How do you grip a protein surface where acidic and basic side chains sit among greasy ones? A binder has to cover the nonpolar parts while offering suitable partners to the charges nearby. That is the problem posed by this site on a peptide deformylase from the Bacteroidota/Chlorobiota group, and our binder is a 68-residue miniprotein with three helices. Every structure and binding outcome here is computed, and none has been measured.

Target sequence: MPVPEILQLGNPILRQKCAPVKSFGTECLNALVSDLRETLYDFKERNGFGRGIAAPQIGVTERIIFVHADQPLALLNPVITAHSRNLMTMWDDCFSFPNLLVKVKRHLSIEVRYQDVEGRKHTLRAEDGLSELLQHEIDHVNGILAIDRAIDSRHIIFRSEYEKWIKHSKFSAVSF

Starting binder: DEEEEKERKRLRKRFKKVARKIRKRLKDRNGTEEEKKDLSEVVKRAKDNDLTAEAIRDLLFYLEKKFF

Co-folded model of the target and the binder:
Amino acid sequence: MPVPEILQLGNPILRQKCAPVKSFGTECLNALVSDLRETLYDFKERNGFGRGIAAPQIGVTERIIFVHADQPLALLNPVITAHSRNLMTMWDDCFSFPNLLVKVKRHLSIEVRYQDVEGRKHTLRAEDGLSELLQHEIDHVNGILAIDRAIDSRHIIFRSEYEKWIKHSKFSAVSF
Amino acid sequence: DEEEEKERKRLRKRFKKVARKIRKRLKDRNGTEEEKKDLSEVVKRAKDNDLTAEAIRDLLFYLEKKFF
Repeated sequence: MPVPEILQLGNPILRQKCAPVKSFGTECLNALVSDLRETLYDFKERNGFGRGIAAPQIGVTERIIFVHADQPLALLNPVITAHSRNLMTMWDDCFSFPNLLVKVKRHLSIEVRYQDVEGRKHTLRAEDGLSELLQHEIDHVNGILAIDRAIDSRHIIFRSEYEKWIKHSKFSAVSF
Repeated sequence: DEEEEKERKRLRKRFKKVARKIRKRLKDRNGTEEEKKDLSEVVKRAKDNDLTAEAIRDLLFYLEKKFF
């Protein structure tokens, strides 16, 4: 099966608030989740990064996200039901603007309720990288992009520049 | 300052776990020399005792995004 094209920053579909999934256990839903999974894995293979994708990024305006941090997981109708008071800052990226990193503030931990492809309800507690990942992907189904959450315009940079200094032993964190 | 040091400690512990997981993954899938060097450079940088919690978090997320 050909891998769907990933919609890029500026495509208005990325700005839609997606509709809830109401039919579960269907071949159509399983095919959508498969498309998300294959798209994520293809992107990561070709570009060397990426742990999640949301349905609007492949033109599907439904509340479906797929992530693979430690384990693969499809989350349908995900809702953040609790979050830490503590925030963390980090450089975030996105398949829809792959050459950019955006420094954002995210909740250090969250609790997410969601449904699986069979419609069964689950609760997940996430912290650190998984917390950032899920906040990022859930934003997508609400038409919110990481660039919207930039600390300010000085915290949007090219990935290629970031990679020059993040690993180098003689540079500490760069102040912007 | 006590909250900063507590967070640094937590992040360093998590960093060690993630680095070990990546080493194992690279060994199991015969990772490239470039990938191994990349991991080694980040690990060396993370040993700097003067890093802020934010700097440690930046290195941790770099590893997670690149290798997972």

Each variant is built on the best design so far and compared with it. All mutations are in the binder.

## Variant 1: helices 1 and 3

Q: Is the p.Glu7Ile, p.Arg14His, p.Tyr62Arg variant a weaker or stronger partner for the target?

A: Weaker, the prediction says. Ile7 removes a negative charge near the target's Asp128, but His14 loses arginine's salt bridge to that residue. The binder's Tyr62 lies against the target's Tyr162, Ile166 and Lys167, whereas Arg62 keeps only Ile166 of these and picks up Phe176. Either loss could matter.

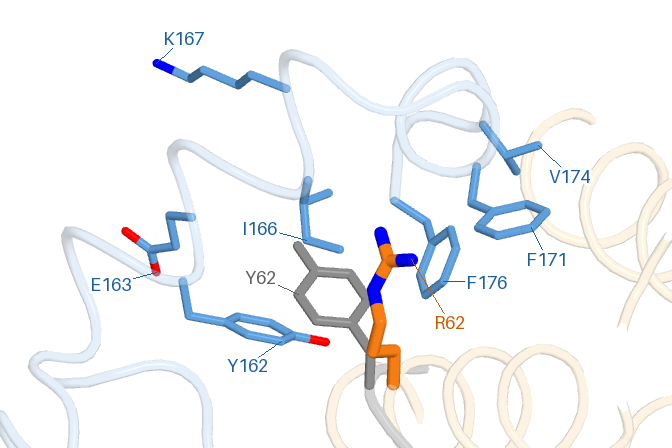
p.Tyr62Arg near the target's Tyr162, Ile166, Lys167 and Phe176, with the old side chain gray, the new one orange and target residues blue. Throughout, dashed lines are the polar contacts of just the one model drawn; the discussion ignores those that don't recur across predictions.

## Variant 2: the C-terminal end

Q: What happens to binding if we introduce p.Lys65Leu and p.Phe68Trp?

A: Predicted binding decreases. Leu65 touches the target's Phe49 and Arg159 but cannot replace lysine's salt bridges to Asp92 and Asp93. Trp68 keeps the backbone hydrogen bond to the target's Lys44 and adds a bond to Ala69, so the missing charge is the likelier cost.

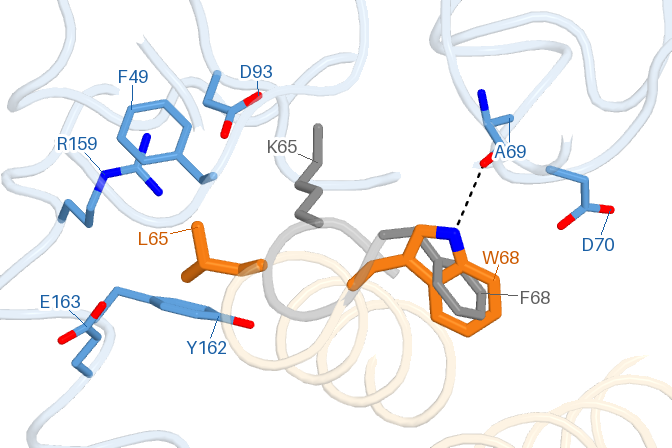
p.Lys65Leu and p.Phe68Trp, with the target's Phe49, Ala69, Asp93 and Arg159.

## Variant 3: two arginines

Q: Does the p.Arg10Asn, p.Arg45Ser variant hold on to the target more tightly?

A: Seemingly not; its predicted grip loosens, and no reliable bound arrangement emerges. The binder's Arg10 pairs with the target's Asp128, while its Arg45 reaches the target's Ser169 and the backbone of Phe171. Shorter, neutral replacements may forfeit both attachments.

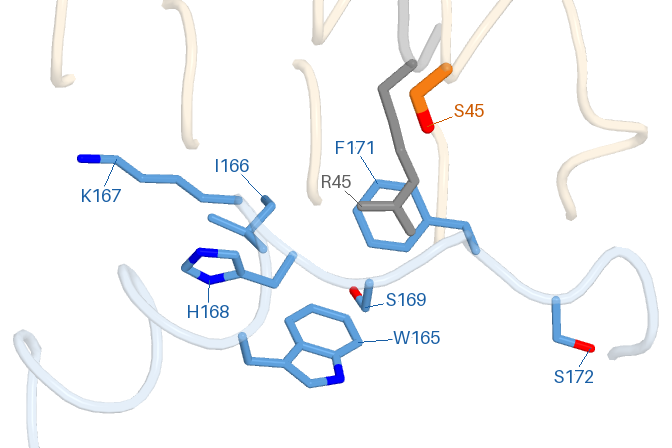
p.Arg45Ser beside the target's Ile166, Ser169 and Phe171.

## Variant 4: helices 1 and 2

Q: With p.Arg14Lys, p.Lys21Arg and p.Glu41Ala, is binding stronger or weaker?

A: Stronger, as modelled. Lys14 forms salt bridges with the target's Glu127 and Asp128, where arginine pairs only with Asp128. Arg21 preserves the bridge to the target's Asp70, and Ala41, like the glutamate before it, merely grazes the target. The unchanged binder Tyr62 also gains a hydrogen bond to the target's Glu163. The credit cannot be divided, and all three mutations carry forward.

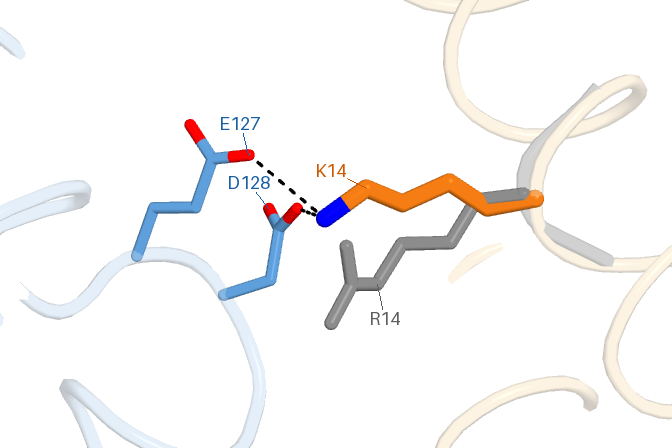
p.Arg14Lys with the target's Glu127 and Asp128.

## Variant 5: positions 14 and 62

Q: Does the p.Lys14Glu, p.Tyr62Leu variant lose affinity for the target?

A: Yes, much of its predicted affinity is lost, and its placement becomes uncertain. Glu14 would bring a negative charge to the target's Glu127 and Asp128, inviting repulsion. Leu62 lacks both tyrosine's broad ring and the hydroxyl that can bond to the target's Glu163.

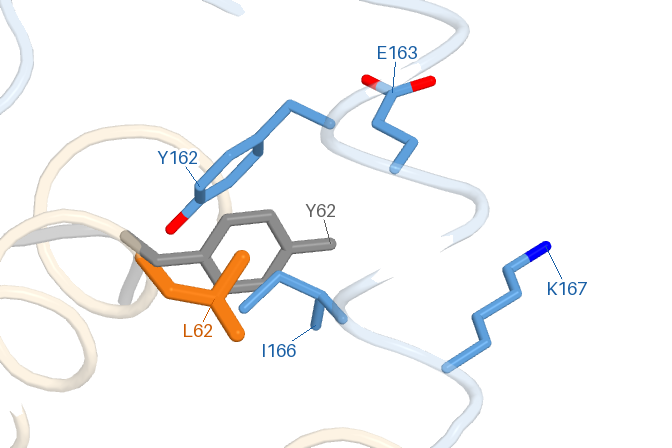
p.Tyr62Leu with the target's Tyr162, Glu163, Ile166 and Lys167.

## Variant 6: neighboring aromatics

Q: Does p.Phe61Tyr with p.Tyr62Lys make a weaker or stronger partner?

A: Much weaker, by prediction. The binder's Phe61 nestles against the target's Met88, Met90, Asp128 and Gly129. Tyr61 instead meets Arg51 and hydrogen-bonds to Glu132, while Lys62 only brushes the target, and the whole binder shifts. A hydroxyl may suit the methionine patch poorly, though losing the neighboring ring could also explain the result.

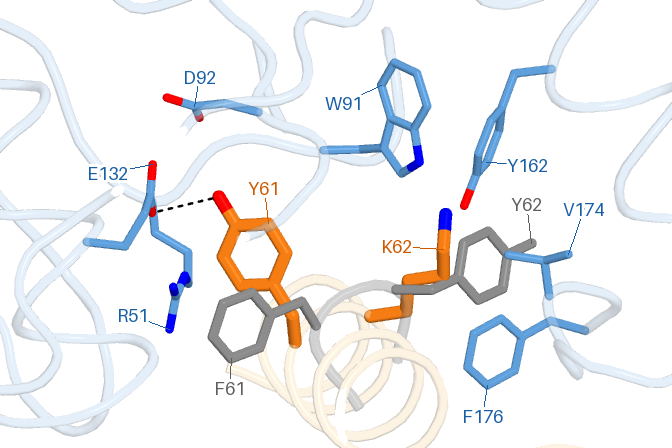
p.Phe61Tyr and p.Tyr62Lys, with the target's Arg51, Glu132 and Tyr162.

## Variant 7: positions 10, 51 and 54

Q: Suppose we introduce p.Arg10Glu, p.Leu51Met and p.Glu54Asp. What happens to binding?

A: Computed binding falls sharply. Glu10 gives up the salt bridge to the target's Asp128, and Met51 loses leucine's contact with Ser172. Asp54 keeps glutamate's charge but loses its links to the target's Thr89 and Lys103, plausibly because it is one carbon shorter.

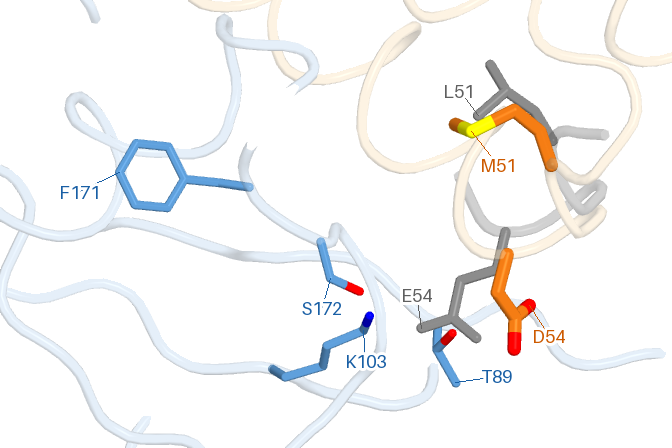
p.Glu54Asp and p.Leu51Met, with the target's Thr89, Lys103 and Ser172.

## Variant 8: positions 42, 57 and 58

Q: Does the p.Val42Ile, p.Arg57Ser, p.Asp58Asn variant grip more tightly?

A: Seemingly not; its predicted grip loosens greatly, leaving no trustworthy structure to inspect. Beforehand, the binder's Val42, Arg57 and Asp58 engage the target's Lys167, Met88 and Lys103, respectively. Serine may be too short to cover that methionine, but no single mutation can be blamed.

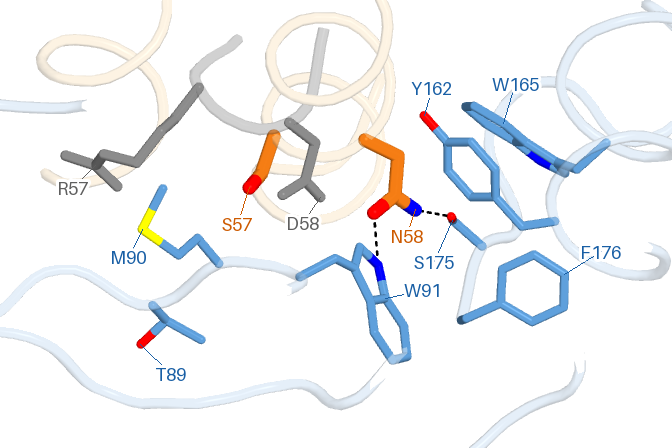
p.Asp58Asn and p.Arg57Ser near the target's Thr89, Met90 and Trp91.

## Variant 9: positions 59 and 68

Q: Which word fits binding with p.Leu59Phe and p.Phe68Glu: stronger or weaker?

A: Weaker, in the model. Both positions keep their contacts, Phe59 with the target's Ile166 and the Glu68 backbone with its Lys44. Yet the binder shifts, and its first helix loses salt bridges to the target's Glu127 and Asp70. The local contacts do not explain why.

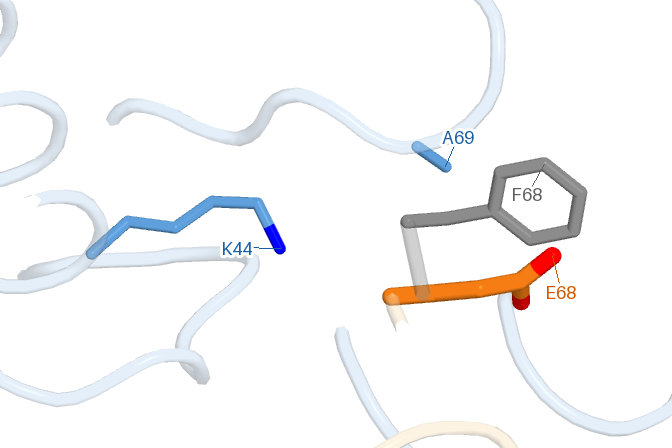
p.Phe68Glu with the target's Lys44 and Ala69.

## Variant 10: positions 11, 62 and 65

Q: Is affinity lost with p.Leu11His, p.Tyr62Met and p.Lys65His?

A: Yes, the predicted loss is large, and the binding mode is unresolved. The binder's Leu11 has little contact to lose. Met62, however, removes the aromatic ring, and His65, usually neutral, is probably a poor substitute for lysine beside the target's Asp92 and Asp93.

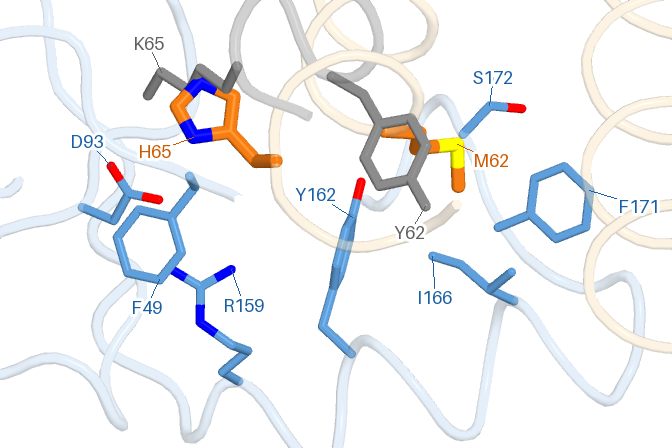
p.Lys65His and p.Tyr62Met, with the target's Asp93, Tyr162 and Ile166.

## Variant 11: along helix 3

Q: Is the p.Asp58Asn, p.Lys65Arg variant a weaker or stronger partner?

A: Stronger, it appears from the model. Asn58 trades a salt bridge with the target's Lys103 for contact with Met90 and Trp165 and hydrogen bonds to the Trp91 backbone and Tyr162. Arg65 keeps lysine's links to the target's Trp91 and Asp93, pairs with Glu132 in place of Asp92, and bonds through its backbone to Lys44 and Gly50. Arginine's long reach and forked tip plausibly suit this acidic cluster.

Both mutations carry forward. Asn58 also appears in variant 8, so that setback probably depends on its companions.

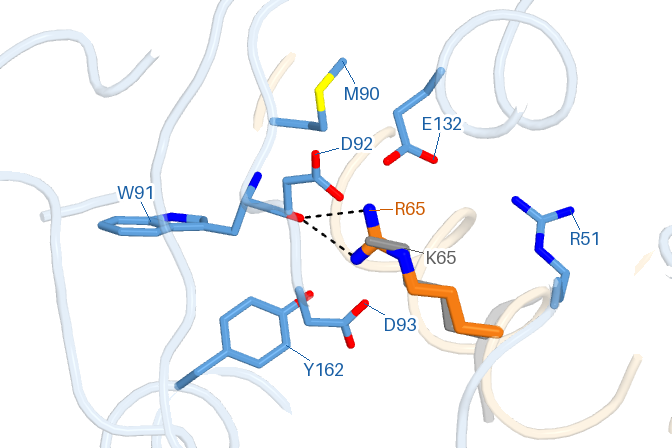
p.Lys65Arg with the target's Trp91, Asp92, Asp93 and Glu132.

## Variant 12: positions 10, 65 and 68

Q: What does introducing p.Arg10Glu, p.Arg65Tyr and p.Phe68Tyr do to binding?

A: Predicted binding drops steeply, with no dependable picture of the complex. Glu10 reverses the charge facing the target's Asp128, and Tyr65 cannot form salt bridges with its Asp93 and Glu132. These changes seem likelier causes than Tyr68, at a position that binds through its backbone.

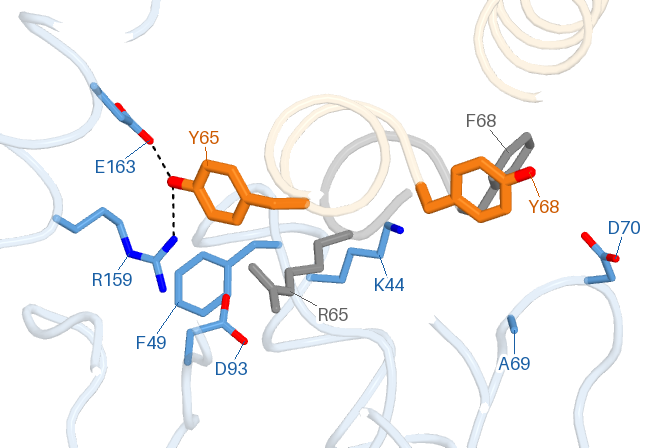
p.Arg65Tyr and p.Phe68Tyr, with the target's Lys44, Phe49 and Asp93.

## Variant 13: positions 45 and 66

Q: Does the p.Arg45Asn, p.Lys66Arg variant hold on more tightly?

A: Seemingly yes, in the prediction. Asn45 gives up arginine's contact with the target's Ser169 but hydrogen-bonds to the backbone of both Trp165 and Ile166. An amide suits such exposed backbone at a helix end. Arg66 settles against the target's Gly48, which lysine only skims. Either could help, and both carry forward.

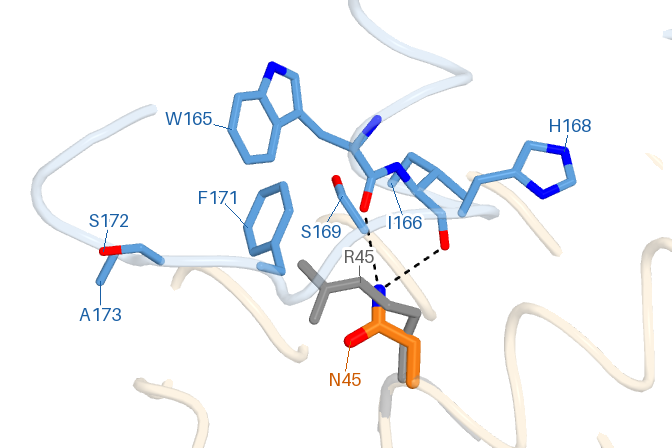
p.Arg45Asn with the target's Trp165, Ile166 and Ser169.

## Variant 14: positions 55 and 64

Q: Stronger or weaker: how does the p.Ala55Met, p.Glu64Leu variant bind?

A: Weaker, as computed. Met55 reaches the target's Ser172 and Ala173, where alanine has no lasting contact. Leu64 still lies against the target's Arg51 but loses glutamate's salt bridge, which may outweigh the added surface.

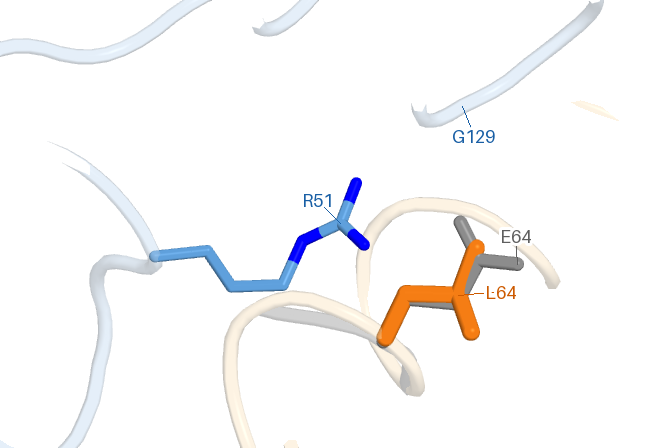
p.Glu64Leu with the target's Arg51 and Gly129.

## Variant 15: positions 47, 55 and 64

Q: Does the p.Lys47Glu, p.Ala55Met, p.Glu64Leu variant lose affinity?

A: Yes, predicted affinity is lost. Binder position 47 stays clear of the target with either charge. Met55 now touches the target's Trp165, Leu64 again lacks the bridge to Arg51, and the binder's Arg66 leaves the target's Gly48. The lost bridge remains a suspect, though Leu64 is never tested without Met55.

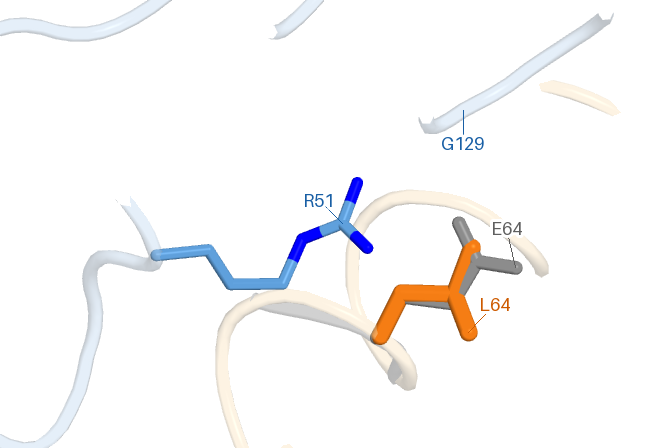
p.Glu64Leu in this variant, beside the target's Arg51 and Gly129.

## What this target wants

The best design overall is variant 13, which carries p.Arg14Lys, p.Lys21Arg, p.Glu41Ala, p.Arg45Asn, p.Asp58Asn, p.Lys65Arg and p.Lys66Arg. It is predicted to bind far better than the start, with a confidently modelled interface.

Final binder: DEEEEKERKRLRKKFKKVARRIRKRLKDRNGTEEEKKDLSAVVKNAKDNDLTAEAIRNLLFYLERRFF

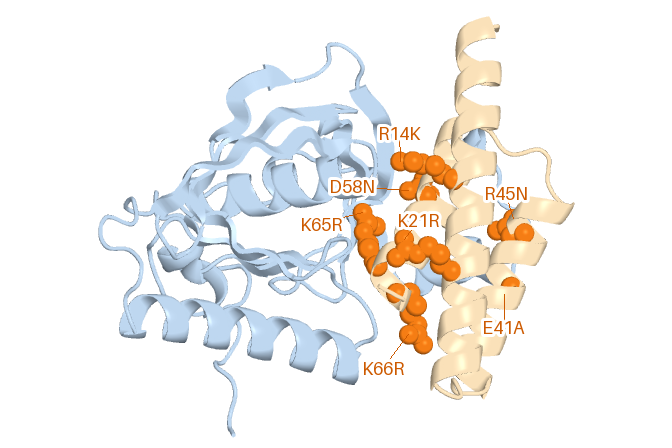
The whole final complex, with the target pale blue, the binder pale orange and side chains that differ from the start as orange spheres.

Because the mutations come in groups, lessons about single positions are inferences. The predictions favor an aromatic core on the binder's third helix: Phe61 over the target's Met88 and Met90, and Tyr62 against its Tyr162, Ile166 and Lys167. The binder's Arg57 and Leu59 extend this cover.

Around that core, they favor matched charges. The binder's Arg10 and Lys14 face the target's Glu127–Asp128 pair, Arg21 meets Asp70, and Arg65 engages Asp92, Asp93 and Glu132. In the other direction, the binder's Asp38, Glu54 and Glu64 pair with the target's Lys167, Lys103 and Arg51. Where the target offers bare backbone, asparagine fits at binder positions 45 and 58.

The predictions argue against replacing Tyr62, putting acidic or neutral residues at binder positions 10 and 14, removing the positive charge at 65, or trading the salt bridge at 64 for nonpolar contact.